# Nanobody mutations against a DUF4250 domain-containing protein

The target was a DUF4250 domain-containing protein from Verrucomicrobiota.

Target sequence: MKLSNFQSMDPHLLVGLVNTALRNDFEDLEDLVATHDLDKESLEQKLSDAGYAYVASINQFRSAGTSSD

Starting nanobody, numbered sequentially rather than by an antibody scheme: EVQVVESGGGLVQPGGSLRLSCAASGFTSGAIVSIMAWYRQAPGNQHERVAIIFTDGNADYRDSVKGRFTISRDNAKNTGYLQMNSLKSEDTAVYYCATELVYYSGGYDTEQYWGQGTQVTVSS

Predicted structure:
Amino acid sequence: MKLSNFQSMDPHLLVGLVNTALRNDFEDLEDLVATHDLDKESLEQKLSDAGYAYVASINQFRSAGTSSD
Amino acid sequence: EVQVVESGGGLVQPGGSLRLSCAASGFTSGAIVSIMAWYRQAPGNQHERVAIIFTDGNADYRDSVKGRFTISRDNAKNTGYLQMNSLKSEDTAVYYCATELVYYSGGYDTEQYWGQGTQVTVSS
């Protein structure tokens, strides 16, 4: 699954892909979305619906502490 | 071929402990195990995620296991662990390790692999 197809991805797989890209190649989320020509709001919304929020201080999406039960 | 192998299941009394292991192997160099997760399924139920851990060690847990289960990983060995303490009969299930591999091949790509499952039975 390619990052450009993120709308069709399982969000729990998507978060792993995005976090790896951020860790390895991009300074922040803005850099990632600009480089891949992604809609930042759509990406953040998809991950937020699965319970993940971007944390700028570590340049990663993390669980937002919501119950997954 | 990519392989994901669970071990460490068994029969245990309520209040007991077990430690599950998940070893991922057979992937090409440059691939990263981005996520290791434990799911479980009891007869007649859907799969449920128990715990998830990222490459940086950040972890999240199902509420019913918080404080009792601890997920960890050894990135050098591509092996994950689930320490299960204070086990209850409700924890009885087949436990599955799921791994996500991320690699670069003209762009970032991802693939998910599942182990065969290991039985955990909590019974007096």

All structures and outcomes here were predicted, and none was measured.

## D56G and E100R

The mutant combining D56G in CDR2 with E100R in CDR3 ranked lower than the starting design, which remained the incumbent. The mutations removed two negative charges and added a positive one. Neither design could be placed reliably on the target, so no contacts explained the difference.

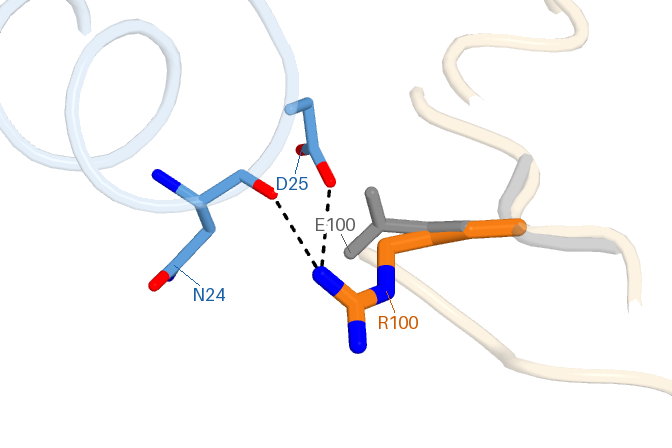
E100R near target Asn24 and Asp25, with the old binder laid onto the new pose (old side chain gray, new one orange, target residues blue). Each close-up shows one of several predicted models, with close polar atoms joined by dashes; the discussion ignores those that don't recur across predictions.

## D60A and D109W

With D60A in CDR2 and D109W in CDR3, the nanobody outperformed the starting design in silico and became the incumbent. A credible pose emerged, in which binder Trp109 lay against target Met1 and Lys2, and binder Ala60 grazed target Ser63. Tryptophan offers a broad surface to methionine and to the aliphatic stem of lysine, although this comparison could not separate the two mutations.

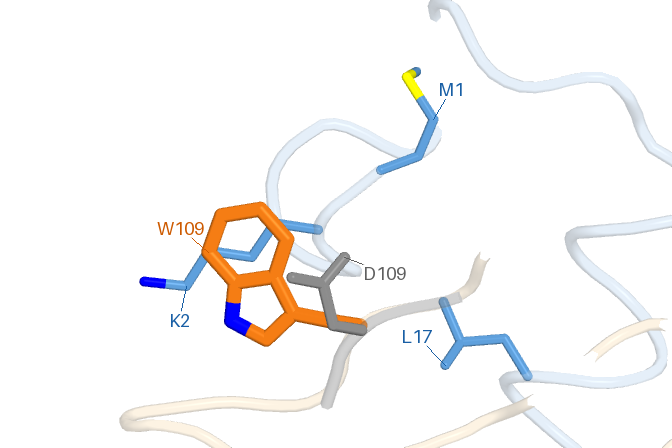
D109W beside target Met1, Lys2 and Leu17.

## F54M and T55S

The CDR2 pair F54M and T55S ranked far higher than the incumbent, and both were carried forward. Binder Met54 rested on target Val15 and Tyr52, as phenylalanine had. Binder Ser55 kept the hydrogen bond to target Arg23 without threonine's packing. Elsewhere, binder Arg49 gained hydrogen bonds to target Ser67 and the Ser68 backbone, and binder Ala60 settled against target Thr66. Slimmer side chains may have let this face of the nanobody sit closer to the target's C-terminal tail.

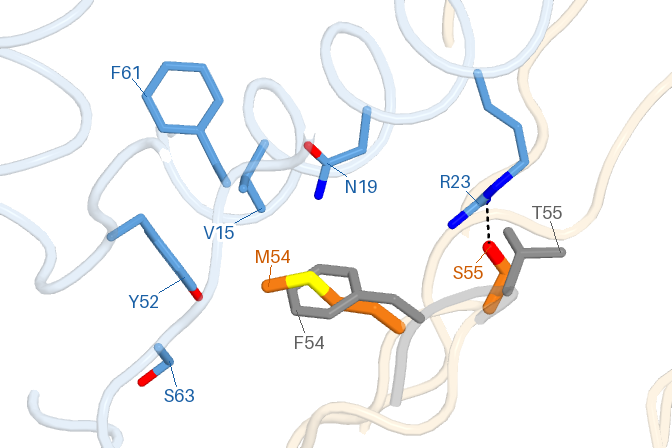
F54M and T55S among target residues including Val15, Arg23 and Tyr52.

## Y61S and V102Y

Y61S in CDR2 together with V102Y in CDR3 ranked far lower. In the incumbent, binder Tyr61 made backbone hydrogen bonds with target Gly65 and Ser67, and binder Val102 nestled against Leu17 and Thr20 on a target helix. The mutant had no dependable pose. Tyrosine may have been too large for the valine's site, or serine may have supported the CDR2 backbone less well.

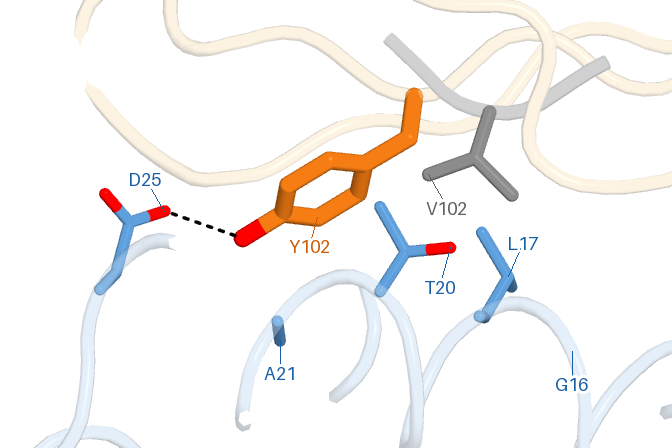
V102Y near target Gly16, Leu17, Thr20 and Ala21.

## S55T and D56G

The CDR2 mutant carrying S55T and D56G underperformed in silico by a wide margin. Binder Thr55 touched target Arg23 but lacked serine's hydrogen bond, while Gly56 gave up the aspartate's salt bridge to target Arg62 and found no lasting replacement. Either loss of a polar partner for these arginines could have contributed.

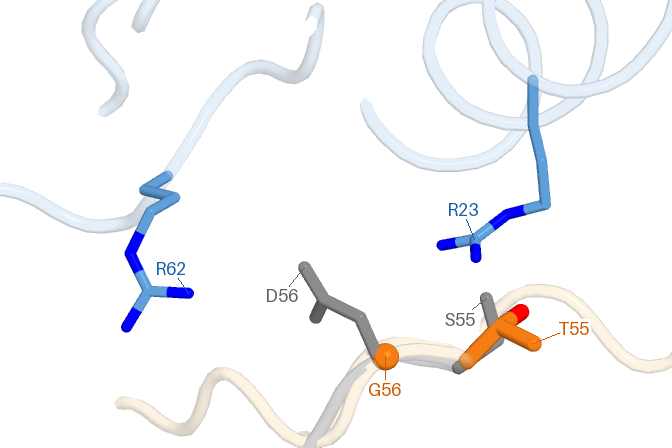
S55T and D56G with target Arg23 and Arg62.

## D56K and Y108H

Pairing D56K in CDR2 with Y108H in CDR3 gave a mutant that ranked far lower. It could not be positioned with confidence. Lysine put a positive charge where binder Asp56 had paired with target Arg62, suggesting repulsion. Binder Tyr108 had bonded to the backbone of target Leu3, packed against Ala21 and Asp25, and hydrogen-bonded to Asp25. The shorter histidine may have failed to span that site.

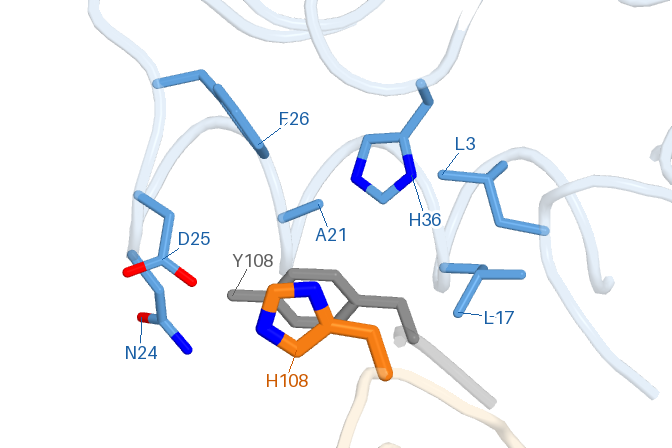
Y108H laid onto the earlier pose, near target Leu3, Ala21, Asp25 and Phe26.

## G106M

On its own, G106M in CDR3 ranked far below the incumbent. Binder Gly106 had only brushed target Lys2, so lost contacts did not explain why the mutant lacked a reliable pose. Glycine can adopt backbone angles that other residues resist, and the loop may have needed that freedom.

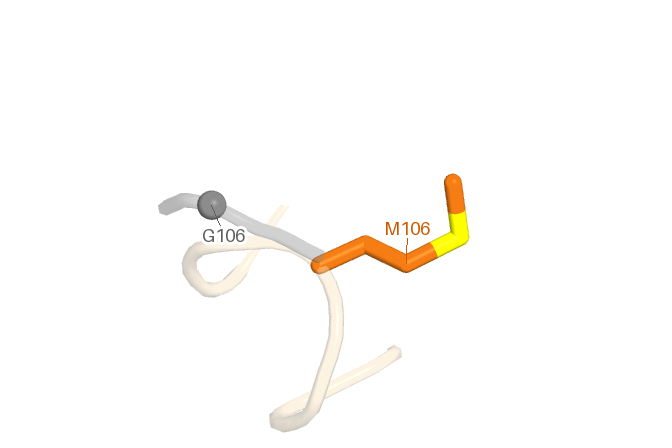
G106M laid onto the earlier pose, with no target residue close enough to draw.

## V102T and G106D

The CDR3 mutations V102T and G106D underperformed heavily in silico. No convincing pose remained. Threonine resembles valine in shape, but would have brought a hydroxyl to the binder's contact with target Leu17 and Thr20. Aspartate might have attracted target Lys2, yet it replaced the glycine that had already proved sensitive, so the cost of V102T itself stayed unknown.

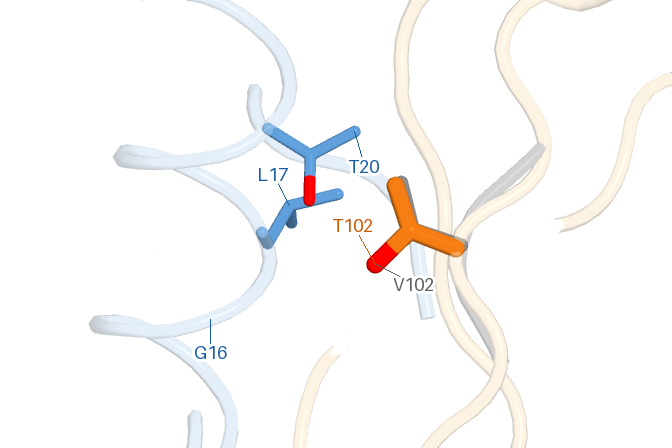
V102T laid onto the earlier pose, beside target Gly16, Leu17 and Thr20.

## Y104R

Y104R in CDR3 ranked higher and joined the incumbent. Binder Tyr104 had made no consistent contact, whereas Arg104 lay along target Asn24 and formed a salt bridge with Asp25. Nearby, binder Tyr108 gained packing against target Leu3, Leu17 and Phe26. Binder Trp109 lost its contact with target Met1, as did binder Thr110 with target Met9. The new charge pair and the better-seated tyrosine apparently outweighed those losses.

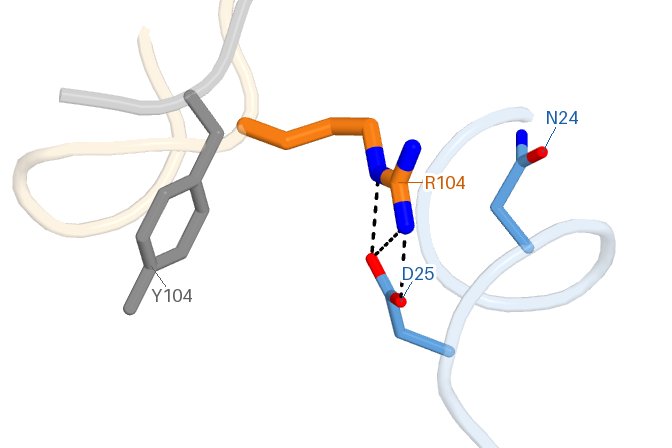
Y104R beside target Asn24 and Asp25.

## R104Q and T110I

A mutant with R104Q and T110I, both in CDR3, ranked far lower than the new incumbent. Its placement on the target was uncertain. Neutral glutamine could not preserve the salt bridge to target Asp25. Binder Thr110 had shared a backbone hydrogen bond with target Met1 and leaned on target Leu17, an arrangement that the larger isoleucine may have crowded.

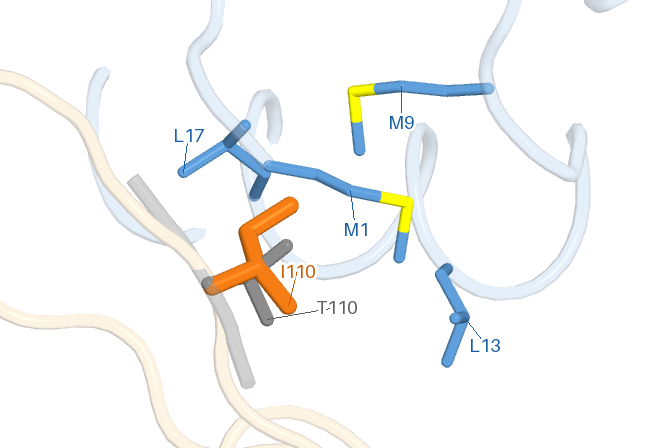
T110I laid onto the earlier pose, among target Met1, Met9, Leu13 and Leu17.

## I32R and G107Y

Introducing I32R in CDR1 and G107Y in CDR3 made the nanobody underperform greatly in silico. The prediction gave no trustworthy pose. Binder Ile32 had supplied a compact nonpolar contact to target Thr20, a role for which arginine seemed poorly suited. Binder Gly107 had only skimmed target Leu3 and His36, and a tyrosine there may have clashed or reshaped the loop.

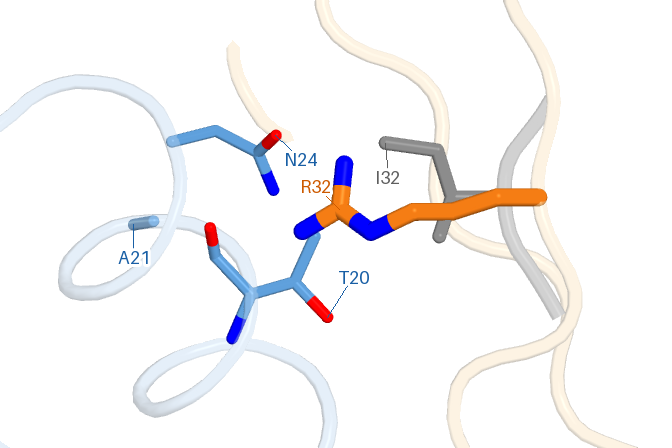
I32R laid onto the earlier pose, near target Thr20, Ala21 and Asn24.

## A60D

A60D, which restored the starting residue in CDR2, ranked lower. Binder Ala60 had fitted against target Gly65, Thr66 and Ser67, whereas Asp60 met target Ser63 instead. Binder Arg49 lost its hydrogen bonds to target Ser67 and Ser68, and binder Tyr61 lost its backbone bond to target Gly65. This isolated reversion suggested that a small, uncharged side chain let the target's tail lie close.

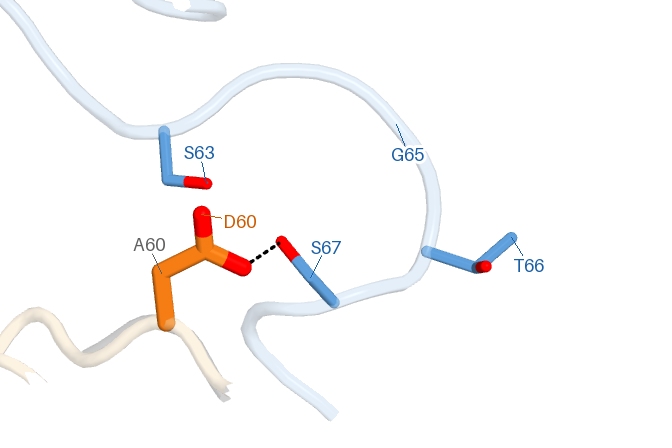
A60D with target Ser63, Gly65, Thr66 and Ser67.

## A60D and Q112D

When A60D was combined with Q112D in CDR3, the mutant ranked far below the incumbent. Binder Asp60 hydrogen-bonded to target Ser63, and binder Arg62 gained packing against target Asp69. However, binder Tyr61 lost its backbone bonds to target Gly65 and Ser67, and binder Arg49 lost its bond to target Ser68. Binder Asp112 still touched target Leu13, as glutamine had. The larger drop than with A60D alone suggested an added cost from placing a charge against that leucine.

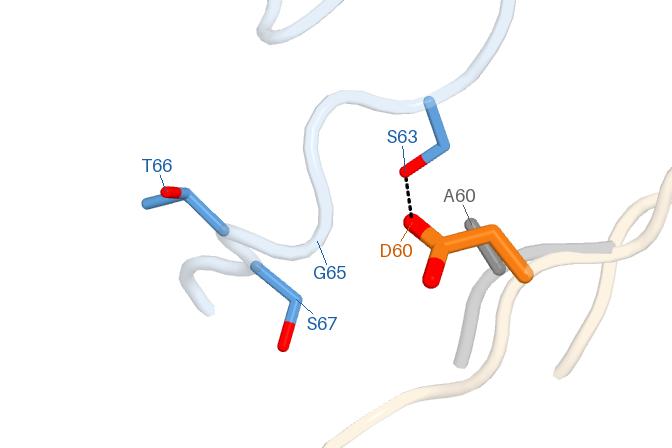
A60D in the double mutant, near target Ser63, Gly65, Thr66 and Ser67.

## G107V and T110Q

In silico, the CDR3 mutant with G107V and T110Q underperformed severely. It adopted no well-defined pose. Branched valine may have restricted the loop where binder Gly107 had passed target Leu3 and His36. Glutamine may also have been too long for the place binder Thr110 had occupied beside target Met1 and Leu17.

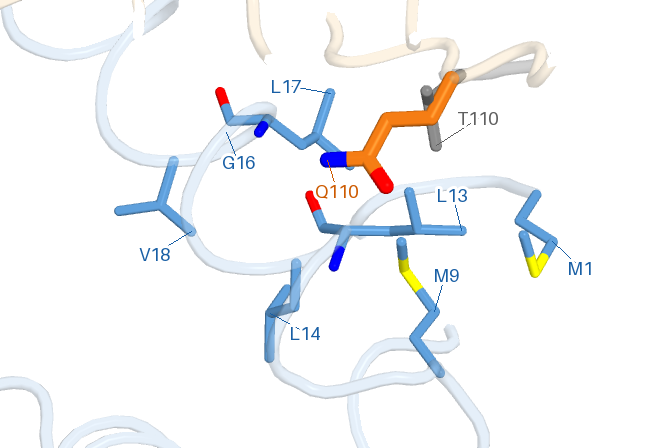
T110Q laid onto the earlier pose, near target Met1, Met9, Leu13 and Leu17.

## E100A and T110S

Shortening two CDR3 side chains through E100A and T110S left the mutant ranked far lower. Binder Ala100 scarcely reached target Leu13, against which glutamate had packed. Binder Ser110 kept the backbone bond to target Met1 and the contact with Leu17, and also touched Leu13. Binder Gln112 lost its own contact with that target residue, while binder Ala60 and Tyr61 lost their links to target Thr66 and Gly65, respectively. Reduced bulk against the helix may have shifted the whole nanobody.

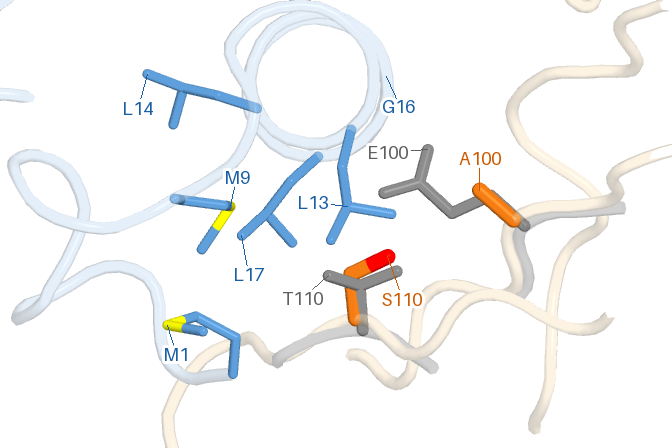
T110S and E100A among target residues including Met1, Leu13 and Leu17.

## M54W

The single CDR2 mutation M54W ranked far lower than the incumbent. Binder Trp54 still contacted target Val15 and Tyr52, but binder Arg49 lost its hydrogen bonds to target Ser67 and Ser68, and binder Asn58 lost its bond to the backbone of target Ser63. The rigid ring probably disturbed the fit of the tail. Consistent with that reading, the same Arg49 bonds had been absent when the binder carried Phe54.

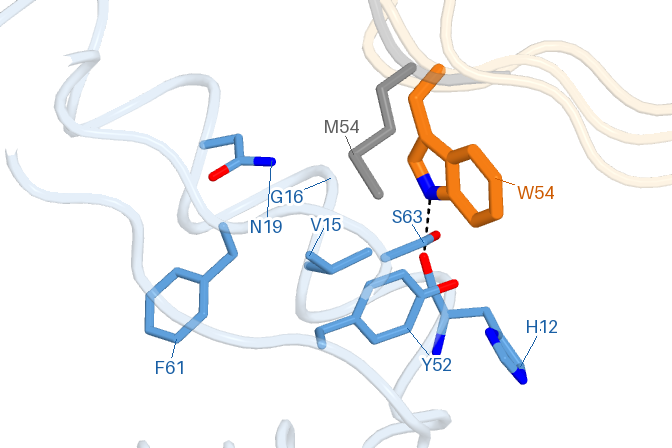
M54W surrounded by target residues including His12, Val15, Tyr52 and Ser63.

## D56W and V102Y

D56W in CDR2 with V102Y in CDR3 underperformed sharply in silico. The mutant could not be placed reliably. Tryptophan removed the charge that had paired with target Arg62, and tyrosine again added bulk where valine had fitted against target Leu17 and Thr20. Neither mutation was tried alone, so their shares of the drop were unresolved.

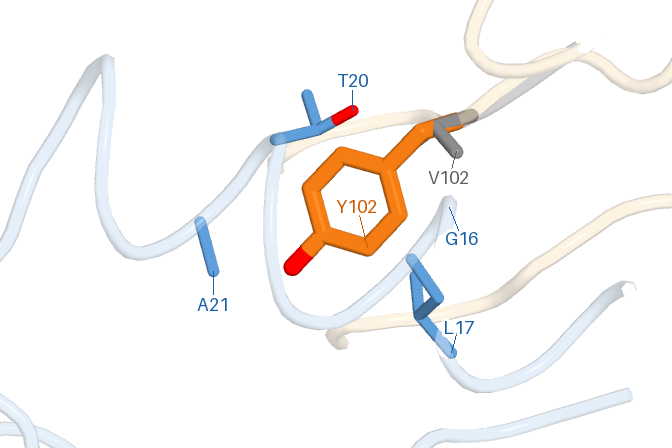
V102Y laid onto the earlier pose, beside target Gly16, Leu17, Thr20 and Ala21.

## F54M, T55S, D60A, Y104R and D109W together

The best design overall was the incumbent established by Y104R, which also carried F54M, T55S, D60A and D109W. It ranked far higher than the starting nanobody, and its interface was predicted with confidence.

Final sequence: EVQVVESGGGLVQPGGSLRLSCAASGFTSGAIVSIMAWYRQAPGNQHERVAIIMSDGNAAYRDSVKGRFTISRDNAKNTGYLQMNSLKSEDTAVYYCATELVYRSGGYWTEQYWGQGTQVTVSS

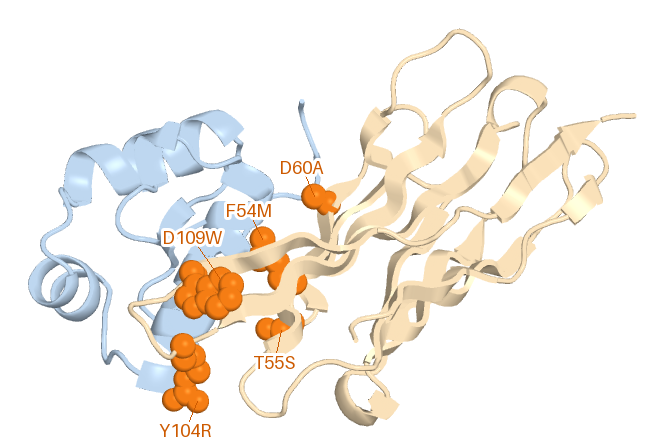
The final complex, with the target pale blue, the binder pale orange and the side chains that differ from the start as orange spheres.

## What the predictions favored

Along the target helix from Leu13 to Asp25, the predictions favored close packing with polar partners at the acidic end. Compact, nonpolar Ile32 and Val102 of the binder met target Thr20, and its longer Glu100 and Gln112 covered target Leu13. Binder Arg104 supplied a positive charge for target Asp25, and binder Tyr108 supplied an aromatic ring and a hydrogen bond. The backbones of binder Tyr108 and Thr110 paired with the target's N-terminus, with Trp109 alongside.

In CDR2, the preferred binder residues were flexible, hydrophobic Met54 against target Val15 and Tyr52, small Ser55 next to it, and acidic Asp56 opposite target Arg62. Small, neutral Ala60 appeared to leave room for the target's tail to hydrogen-bond with binder Tyr61 and framework Arg49. Binder framework residues Arg62 and Lys66 also engaged that tail.

Single mutations argued against tryptophan at binder position 54, aspartate at 60 and methionine in place of Gly106. With less certainty, because the mutations came in pairs, the predictions also disfavored removing the charge at 56, enlarging Gly107, replacing Val102 or Thr110, and putting aspartate at 112.